# Side-chain changes in a nanobody against excinuclease ABC subunit A

Target sequence: MKKFLSIVAALAVCANFAFAKNEVKKFSISKALSDPAVKSVLDPSVKLSFGKKGGGKKITGLISSNKKANKVGKSEEEACFRAFASAMISFQERAKREGGNKAVNLSSYYYKHEFVSDKEFECGIGNIMVGVTFRGYIAK

Starting nanobody (VHH): EVQLVESGGGLVQAGGSLRLFCAASGFTTSDYVMAWLRQAPGKRREWVALIDEDDSTVYADSVKDRFTISRDNAKNTVSLQMNSLKPEDTAIYFCARFKDVVIDLWGQGTQVTVSS

Modelled complex:
């Protein structure tokens, strides 16, 4: 009885926080890639291809990158573009470590929800943080 | 079993300094974005500072250049150094852990009172 009540209380607290506002919105990939702040931190020698696009020989299994950014002094779009850039940097760094030259089939996987698009990506919107998750392969 | 416990609050004169501590148990703070928030009497809870998994920090404009958030991995604590305190800084200060983009764990809070 006492142990069961403690477990229920803990689950209720976790459930309340899990139901805290976490709105998922979609943002343009092309607009993010052309944003000056994003463009300045990406390495153009490592190609990024989204959705079902991307050629070459895959040299890794499916890789995930989960990145966050703060919204302080930024619009939701600006913050999501920052998180997007961080995820793309993660894939580009992995490509270099693996001896590849591109990341392919990049798709959103926010909270394990697959969203395959070459035009948009998903971004979770919190109170002061935003987040993205991408999956894809390194190729050569 | 997972919890945050704040300490270090108290009464201090305007212009003084105070250091708050947030002790984490049941998880490693360096795996999470951690933050300090505060709630003044009759006000909504507001964000003060955060520190991400890479120790990058961000501050609310009202505390920038006066407050410093830091992490001590050996002690599994997050702290808030508060300098040049003003009466407007009087509040209950809360430590928080983010799971993804929402706060999923709060401490009980520690009272900071700045007298003029």
């Amino acid at each position: 009885m006492k142990k069961f009540l403690s477990i229920v209380a803990a689950l209720a607290v976790c459930a309340n926080f899990a139901f805290a506002k976490n709105e998922v919105k979609k943002f343009s990939i092309s607009k993010a890639l052309s944003d000056p702040a994003v463009k300045s931190v990406l390495d153009p020698s490592v190609k990024l291809s989204f959705g079902k696009k991307g050629g070459g020989k895959k040299i890794t299994g499916l890789i995930s990158s989960n990145k966050k950014a703060n919204k302080v002094g930024k619009s939701e779009e600006e913050a999501c573009f920052r998180a997007f850039a961080s995820a793309m940097i993660s894939f580009q760094e992995r490509a270099k470590r693996e001896g590849g030259n591109k990341a392919v089939n990049l798709s959103s996987y926010y909270y394990k929800h697959e969203f395959v698009s070459d035009k948009e990506f998903e971004c979770g919107i919190g109170n002061i943080m935003v987040g993205v998750t991408f999956r894809g392969y390194i190729a050569k | 079993e997972v919890q945050l416990v704040e300490s270090g609050g108290g009464l201090v004169q305007a212009g003084g300094s105070l250091r708050l501590f947030c002790a984490a148990s049941g998880f490693t703070t360096s795996d999470y974005v951690m933050a300090w928030l505060r709630q003044a009497p009759g006000k909504r809870r507001e964000w003060v500072a955060l520190i991400d998994e890479d120790d990058s920090t961000v501050y609310a404009d009202s505390v920038k250049d006066r407050f410093t958030i830091s992490r001590d991995n050996a002690k599994n604590t997050v702290s808030l150094q508060m300098n040049s305190l003003k009466p407007e800084d009087t509040a209950i200060y809360f430590c928080a852990r983010f799971k993804d983009v929402v706060i999923d764990l709060w401490g009980q809070g520690t009272q900071v009172t700045v007298s003029s």

The target is excinuclease ABC subunit A from an unclassified Campylobacter, possibly a single domain of it. Residues are numbered sequentially along each chain, without an antibody numbering scheme. All structures and binding effects here are model predictions, not experimental findings.

The site includes target strand residues Lys68, Asn70, Met129 and Val130, and loop residues Ala20, Val72, Tyr110, Tyr111, Gly126 and Ile128. The starting binder covers it mainly with CDR3, while CDR2 reaches Lys68, Asn70 and Val72. Each variant is made from and compared with the reference, the best design up to that point.

## V102L

Binder Val102, in CDR3, rests against target Ala20. Variant V102L has lower predicted affinity than the reference. It cannot be placed reliably on the target. Leucine is also hydrophobic but reaches farther, so the position may have little room for it.

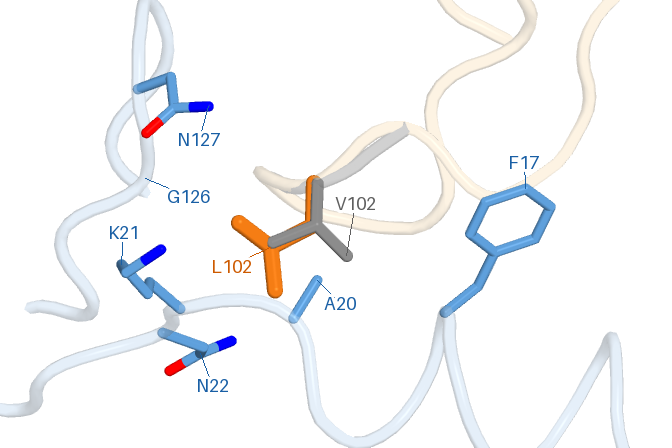
V102L near target Ala20, Lys21 and Asn22, with the old side chain gray, the new one orange and target residues blue. Each close-up shows one of several predicted models, with close polar atoms joined by dashes; the description keeps to bonds found in a majority of the models.

## F98Y

Binder Phe98, in CDR3, lies against target Ile128 and Met129. With F98Y in place, the target is predicted to be engaged better, and this variant becomes the reference. Tyr98 keeps Met129, exchanges Ile128 for Asn127 and hydrogen-bonds to that asparagine. The added polar contact plausibly explains the gain in this background.

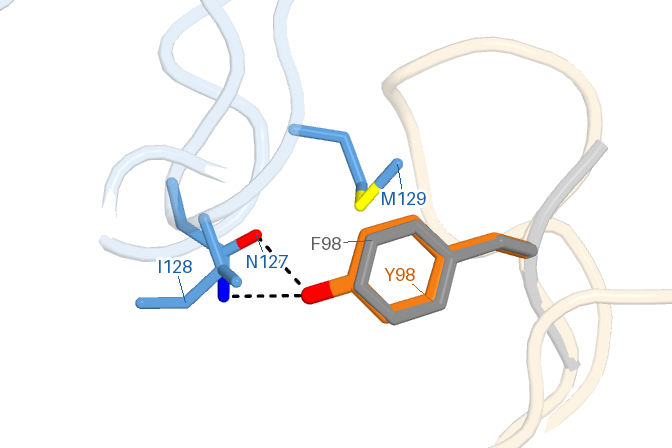
F98Y with target Asn127, Ile128 and Met129.

## L50Y and D100T

Binder Leu50, in CDR2, contacts target Met129, while Asp100, in CDR3, hydrogen-bonds to target Tyr110 and Tyr111. Together the changes are predicted to decrease affinity sharply. No dependable binding mode emerges. A bulky phenol at 50 or a branched side chain at 100 could be responsible.

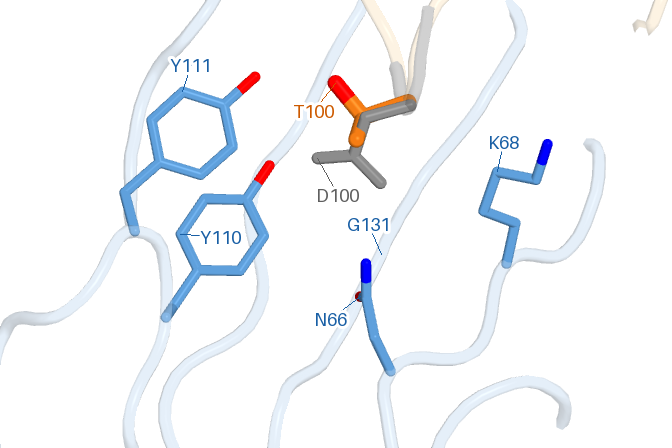
D100T near target Lys68, Tyr110 and Tyr111.

## Y98R and D100A

Binder Tyr98 contacts target Asn127 and Met129, and Asp100 bonds to the two target tyrosines. This variant has far lower predicted affinity than the reference. Its placement is uncertain. Arginine replaces a ring with a flexible cation and alanine offers no side-chain hydrogen bond, but their effects are not separated here.

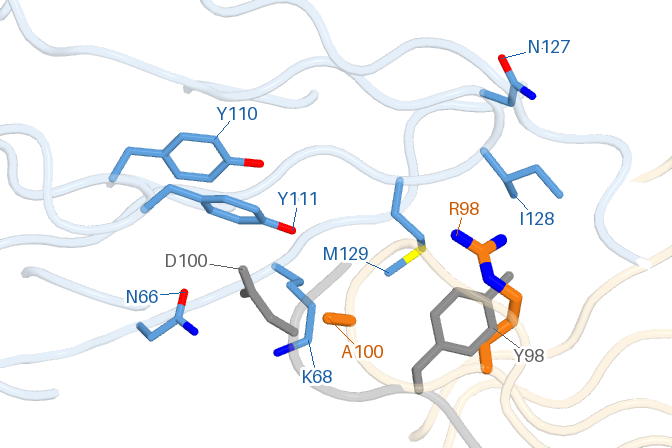
Y98R and D100A near target Tyr110, Tyr111, Asn127 and Met129.

## V58S and D100E

Binder Val58, in CDR2, meets target Val72, and Asp100 faces target Tyr110 and Tyr111. With both replaced, modelled engagement is far worse. The complex is poorly defined. Serine gives up a hydrophobic surface and glutamate extends the carboxylate by one carbon; either could disturb the fit.

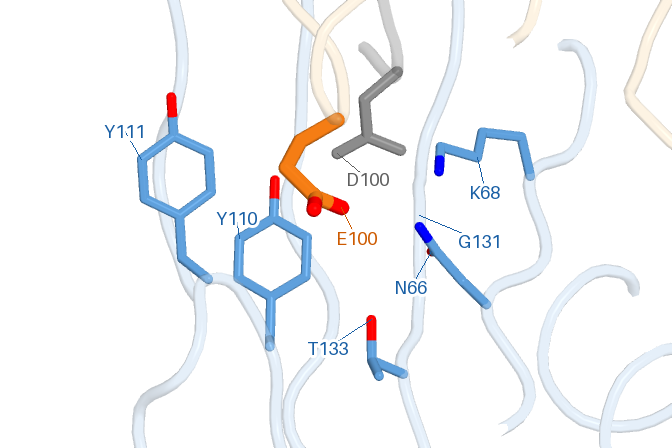
D100E near target Lys68, Tyr110 and Tyr111.

## L50F and K99Y

Binder Leu50 touches target Met129, whereas Lys99, in CDR3, only grazes target Tyr111. The pair is predicted to decrease affinity. Phe50 reaches target Asn70, Ile128 and Met129, and Tyr99 remains peripheral. The binder shifts, bringing its Tyr98 onto Ile128 and taking its Val33 off Met129. The larger ring at 50 may displace its neighbours, though Tyr99 could also contribute.

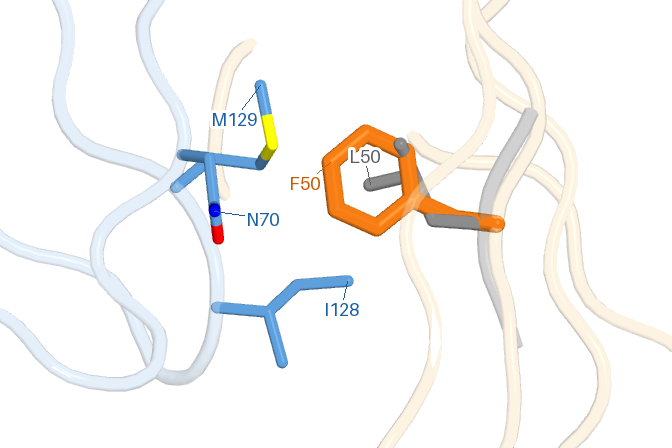
L50F with target Asn70, Ile128 and Met129.

## Y98R

Binder Tyr98 hydrogen-bonds to target Asn127 and lies against Met129. Variant Y98R has far lower predicted affinity than the reference. No reliable pose is found. This change alone could thus account for the earlier result with D100A, and it suggests that a charged chain is a poor substitute for a ring beside the nonpolar Met129.

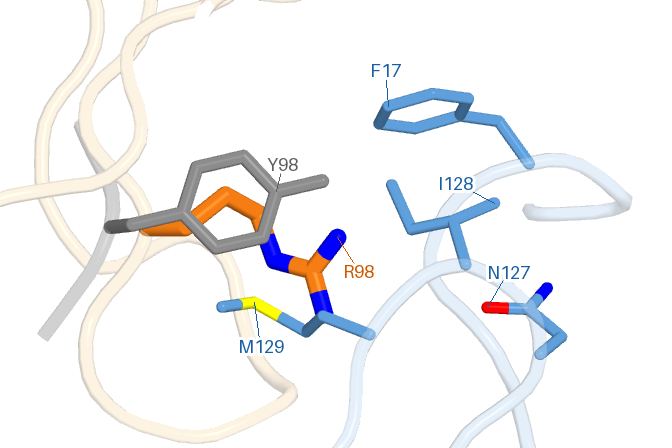
Y98R near target Asn127, Ile128 and Met129.

## V101M and I103R

In CDR3, binder Val101 sits against target Gly126, Met129 and Val130, and Ile103 brushes target Asn127. With these changes, the target is predicted to be engaged far less well. The binder has no settled position. Methionine may be too long for the spot, or arginine may bring an unwelcome charge.

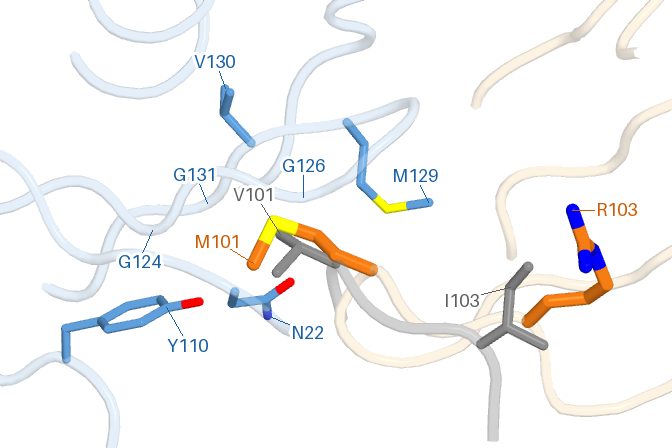
V101M and I103R near target Gly126, Met129 and Val130.

## V33E and V101Y

Binder Val33, in CDR1, and Val101 both contact target Met129, with Val101 also reaching Gly126 and Val130. The changes greatly decrease computed affinity. The arrangement of the complex is unresolved. A carboxylate against methionine and a large ring in place of a compact side chain are both plausible causes.

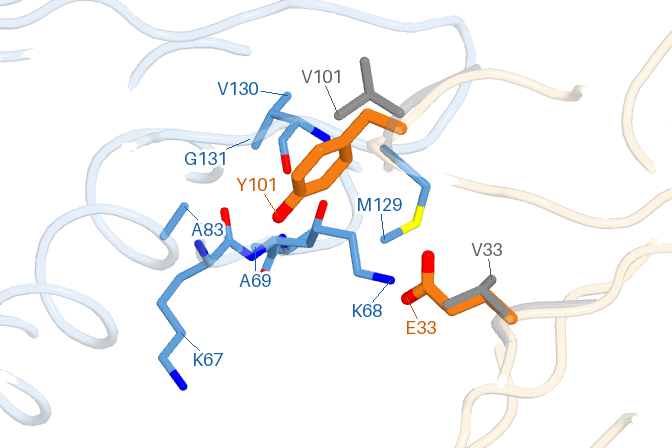
V33E and V101Y near target Lys68, Met129 and Val130.

## K99R and V101I

Binder Lys99 is at the margin of target Tyr111, and Val101 covers target Gly126, Met129 and Val130. The variant's predicted affinity is similar to that of the reference, which is retained. Arg99 makes no lasting contact, while Ile101 keeps valine's partners and adds target Gly124 and Ile125. The extra carbon appears to fit, but the broader contact brings no net gain in this pair.

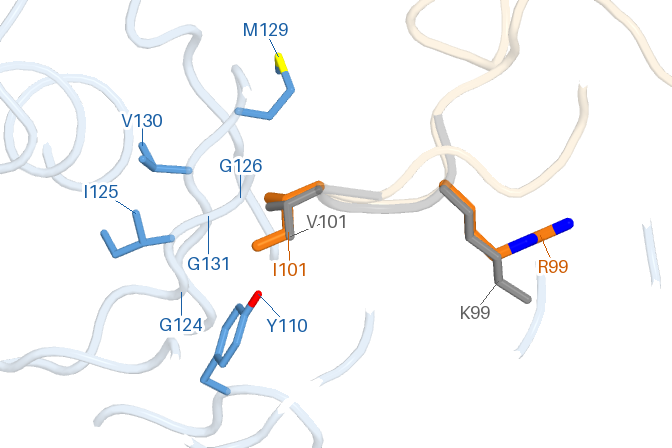
K99R and V101I with target Gly124, Ile125, Met129 and Val130.

## V58I and Y98A

Binder Val58 contacts target Val72, and Tyr98 contacts target Asn127 and Met129. With both changes, predicted engagement is worse. Ala98 scarcely reaches Met129, and the binder moves so that Ile58 meets target Lys68. Binder Leu37, Trp47 and Leu50 find new partners, but the salt bridge from binder Glu53 to Lys68 disappears, as do the Val33 contact with Met129 and the Trp47 contact with Val72. Removing the ring may let the binder slide, although V58I is not tested alone.

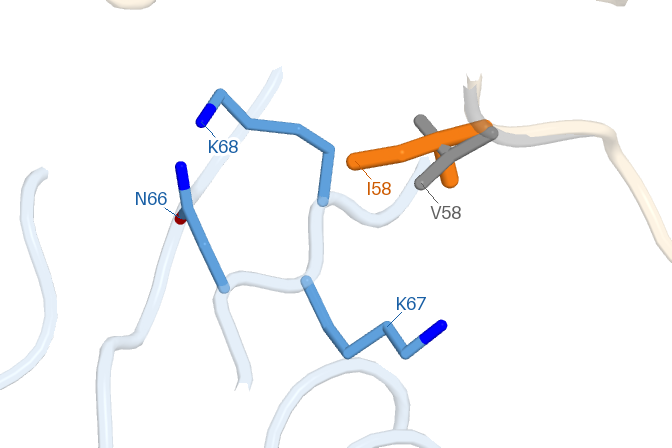
V58I with target Asn66, Lys67 and Lys68.

## E53R and I103T

Binder Glu53, in CDR2, forms a salt bridge with target Lys68, and Ile103 lightly touches target Asn127. The changes are predicted to decrease affinity markedly. No pose is well supported. Arginine would turn attraction to the lysine into repulsion, a likely cause, though threonine at 103 may add to the loss.

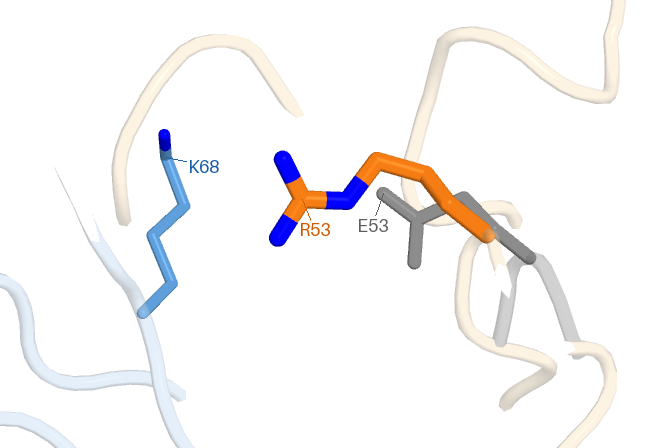
E53R near target Lys68.

## L50I and D100S

Binder Leu50 lies against target Met129, and Asp100 hydrogen-bonds to target Tyr110 and Tyr111. This variant has higher predicted affinity and becomes the reference. Ile50 contacts target Ile128, while Ser100 keeps the bond to Tyr110 and stays against Tyr111. Elsewhere, binder Val101 reaches target Asn22, and binder Ile103 meets target Phe19, forming a hydrogen bond between their backbones. These new contacts may underlie the gain, and a negative charge at 100 appears dispensable.

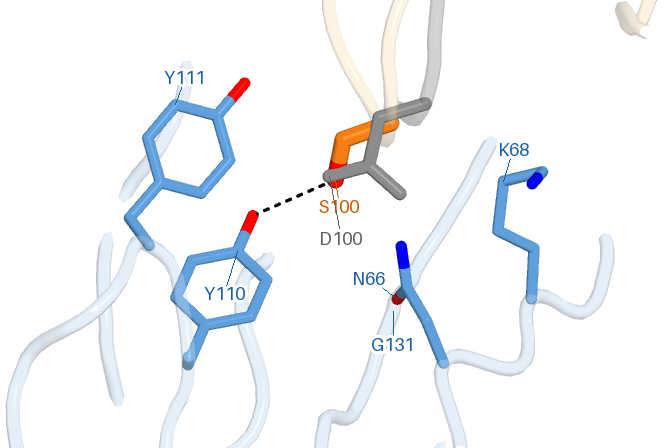
D100S with target Lys68, Tyr110 and Tyr111.

## I50L and Y98F

Binder Ile50 touches target Ile128, and Tyr98 bonds to target Asn127 while contacting Met129. With both starting residues restored, the target is predicted to be engaged better, making this the reference. Leu50 stays on Ile128, Phe98 covers Ile128 and Met129, and binder framework Trp47 gains target Phe19.

Only D100S now separates the design from the start, so serine is favored over aspartate in that background. The contacts do not fully explain why the hydroxyl at 98, helpful earlier, can now be given up; its value may depend on neighbouring residues.

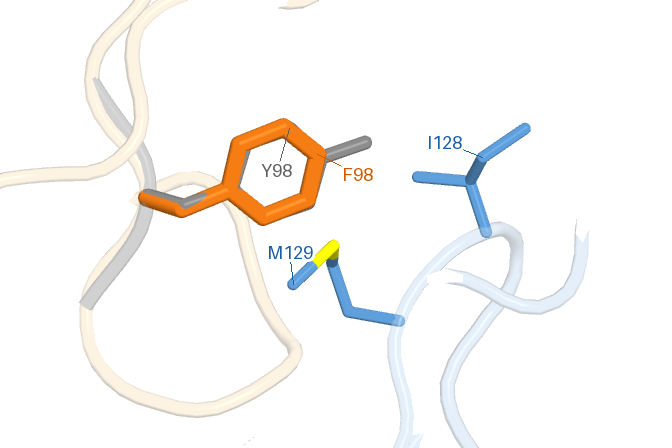
Y98F with target Ile128 and Met129.

## V101I and V102G

Binder Val101 contacts target Asn22, Gly126, Met129 and Val130, and Val102 contacts target Ala20. The changes are predicted to decrease affinity greatly. The binder cannot be positioned with confidence. Since Ile101 was accommodated earlier, glycine is the likelier cause: it removes the side chain facing Ala20 and may loosen CDR3.

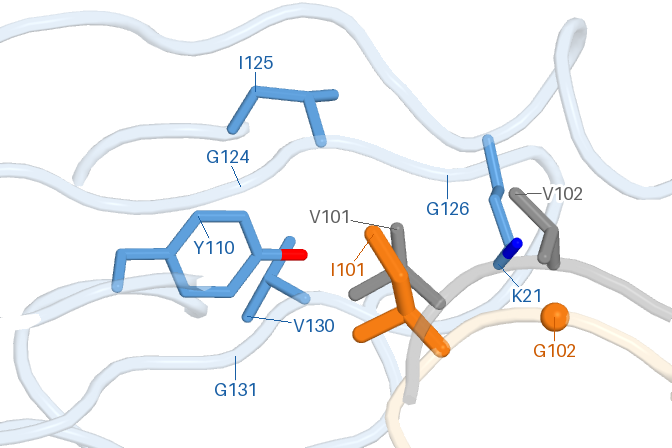
V101I and V102G near target Lys21, Gly126 and Val130.

## S100F and V101I

In the current reference, binder Ser100 rests against target Tyr111, and Val101 contacts target Asn22, Gly126, Met129 and Val130. The variant has higher predicted affinity and becomes the reference. Phe100 spans target Asn66, Lys67, Lys68, Tyr110, Tyr111 and Gly131. Ile101 meets Gly124, Met129 and Val130, and binder Val33 moves from Met129 to Lys68. The ring probably fills space that serine leaves open, among the tyrosines and the nonpolar parts of the lysines, although its contribution is not isolated from that of Ile101.

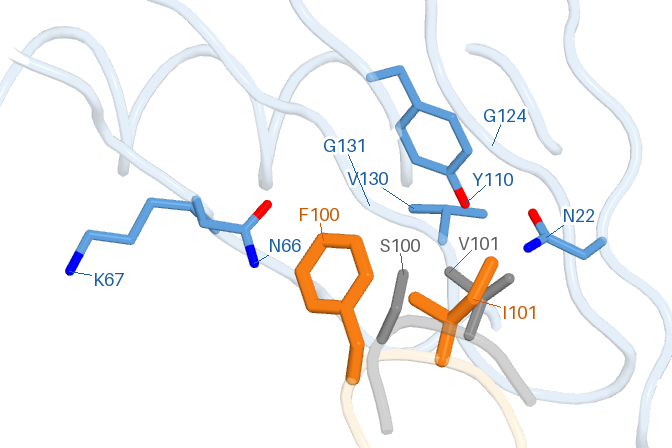
S100F and V101I with target Asn66, Lys67, Tyr110, Gly124 and Val130.

## I101V and V102G

Binder Ile101 contacts target Gly124, Met129 and Val130, and Val102 contacts target Ala20. With these changes, modelled engagement is far worse. Val101 keeps Met129 and Val130, but Gly102 has no persistent partner. The binder shifts, and its framework residues Leu37 and Trp106 lose target Phe19. Large losses accompany Gly102 whether 101 is valine or isoleucine, suggesting that Val102 helps hold this part of the interface together.

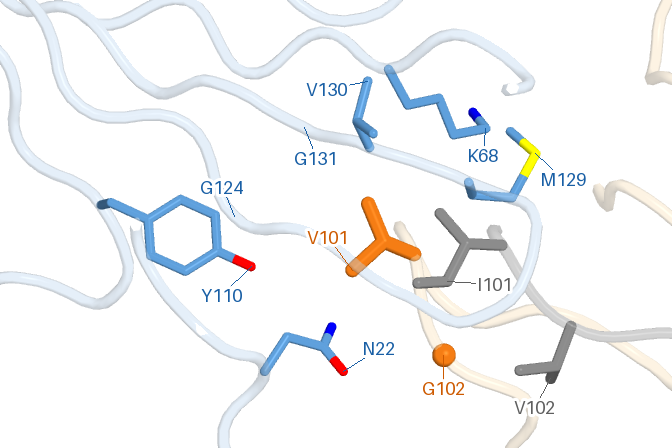
I101V and V102G with target Asn22, Gly124, Met129 and Val130.

## The resulting design and what the site favors

The best design overall is the S100F and V101I variant: EVQLVESGGGLVQAGGSLRLFCAASGFTTSDYVMAWLRQAPGKRREWVALIDEDDSTVYADSVKDRFTISRDNAKNTVSLQMNSLKPEDTAIYFCARFKFIVIDLWGQGTQVTVSS

It differs from the start by D100F and V101I. Its predicted binding is far better, and its interface is modelled with confidence.

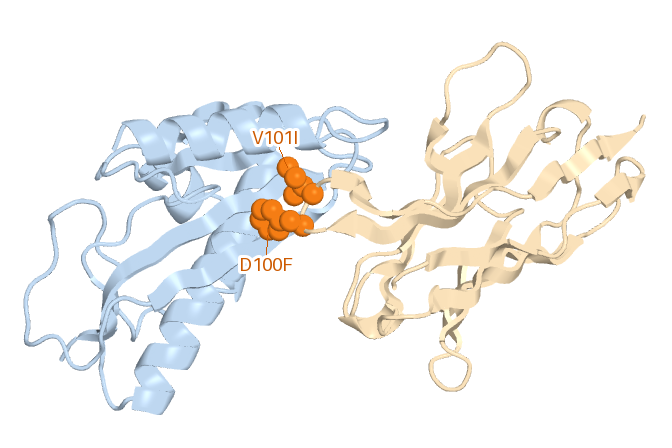
The whole final complex, with the target pale blue, the binder pale orange and side chains that differ from the start as orange spheres.

The predictions favor a largely hydrophobic CDR3. Binder position 98 suits an aromatic ring against target Met129, with phenylalanine or tyrosine depending on context. Position 100 does best as phenylalanine, tested together with Ile101, beside target Lys68, Tyr110 and Tyr111; serine is also favorable. Position 101 suits valine or isoleucine against target Met129 and Val130, and 102 suits valine against target Ala20.

Around this core, the favored design keeps binder Glu53 paired with target Lys68, Val33 against the same lysine, Val58 against target Asn70 and Val72, and an aliphatic residue at 50. Binder Ile103 bonds to the backbone of target Phe19, which is also contacted by framework Leu37, Arg45, Trp47 and Trp106.

The clearest changes to avoid, according to the predictions, are arginine at 98 and leucine or glycine at 102. Evidence from paired changes alone also argues against rings at 50, alanine at 98, threonine or glutamate at 100, methionine or tyrosine at 101, glutamate at 33 and charge reversal at 53.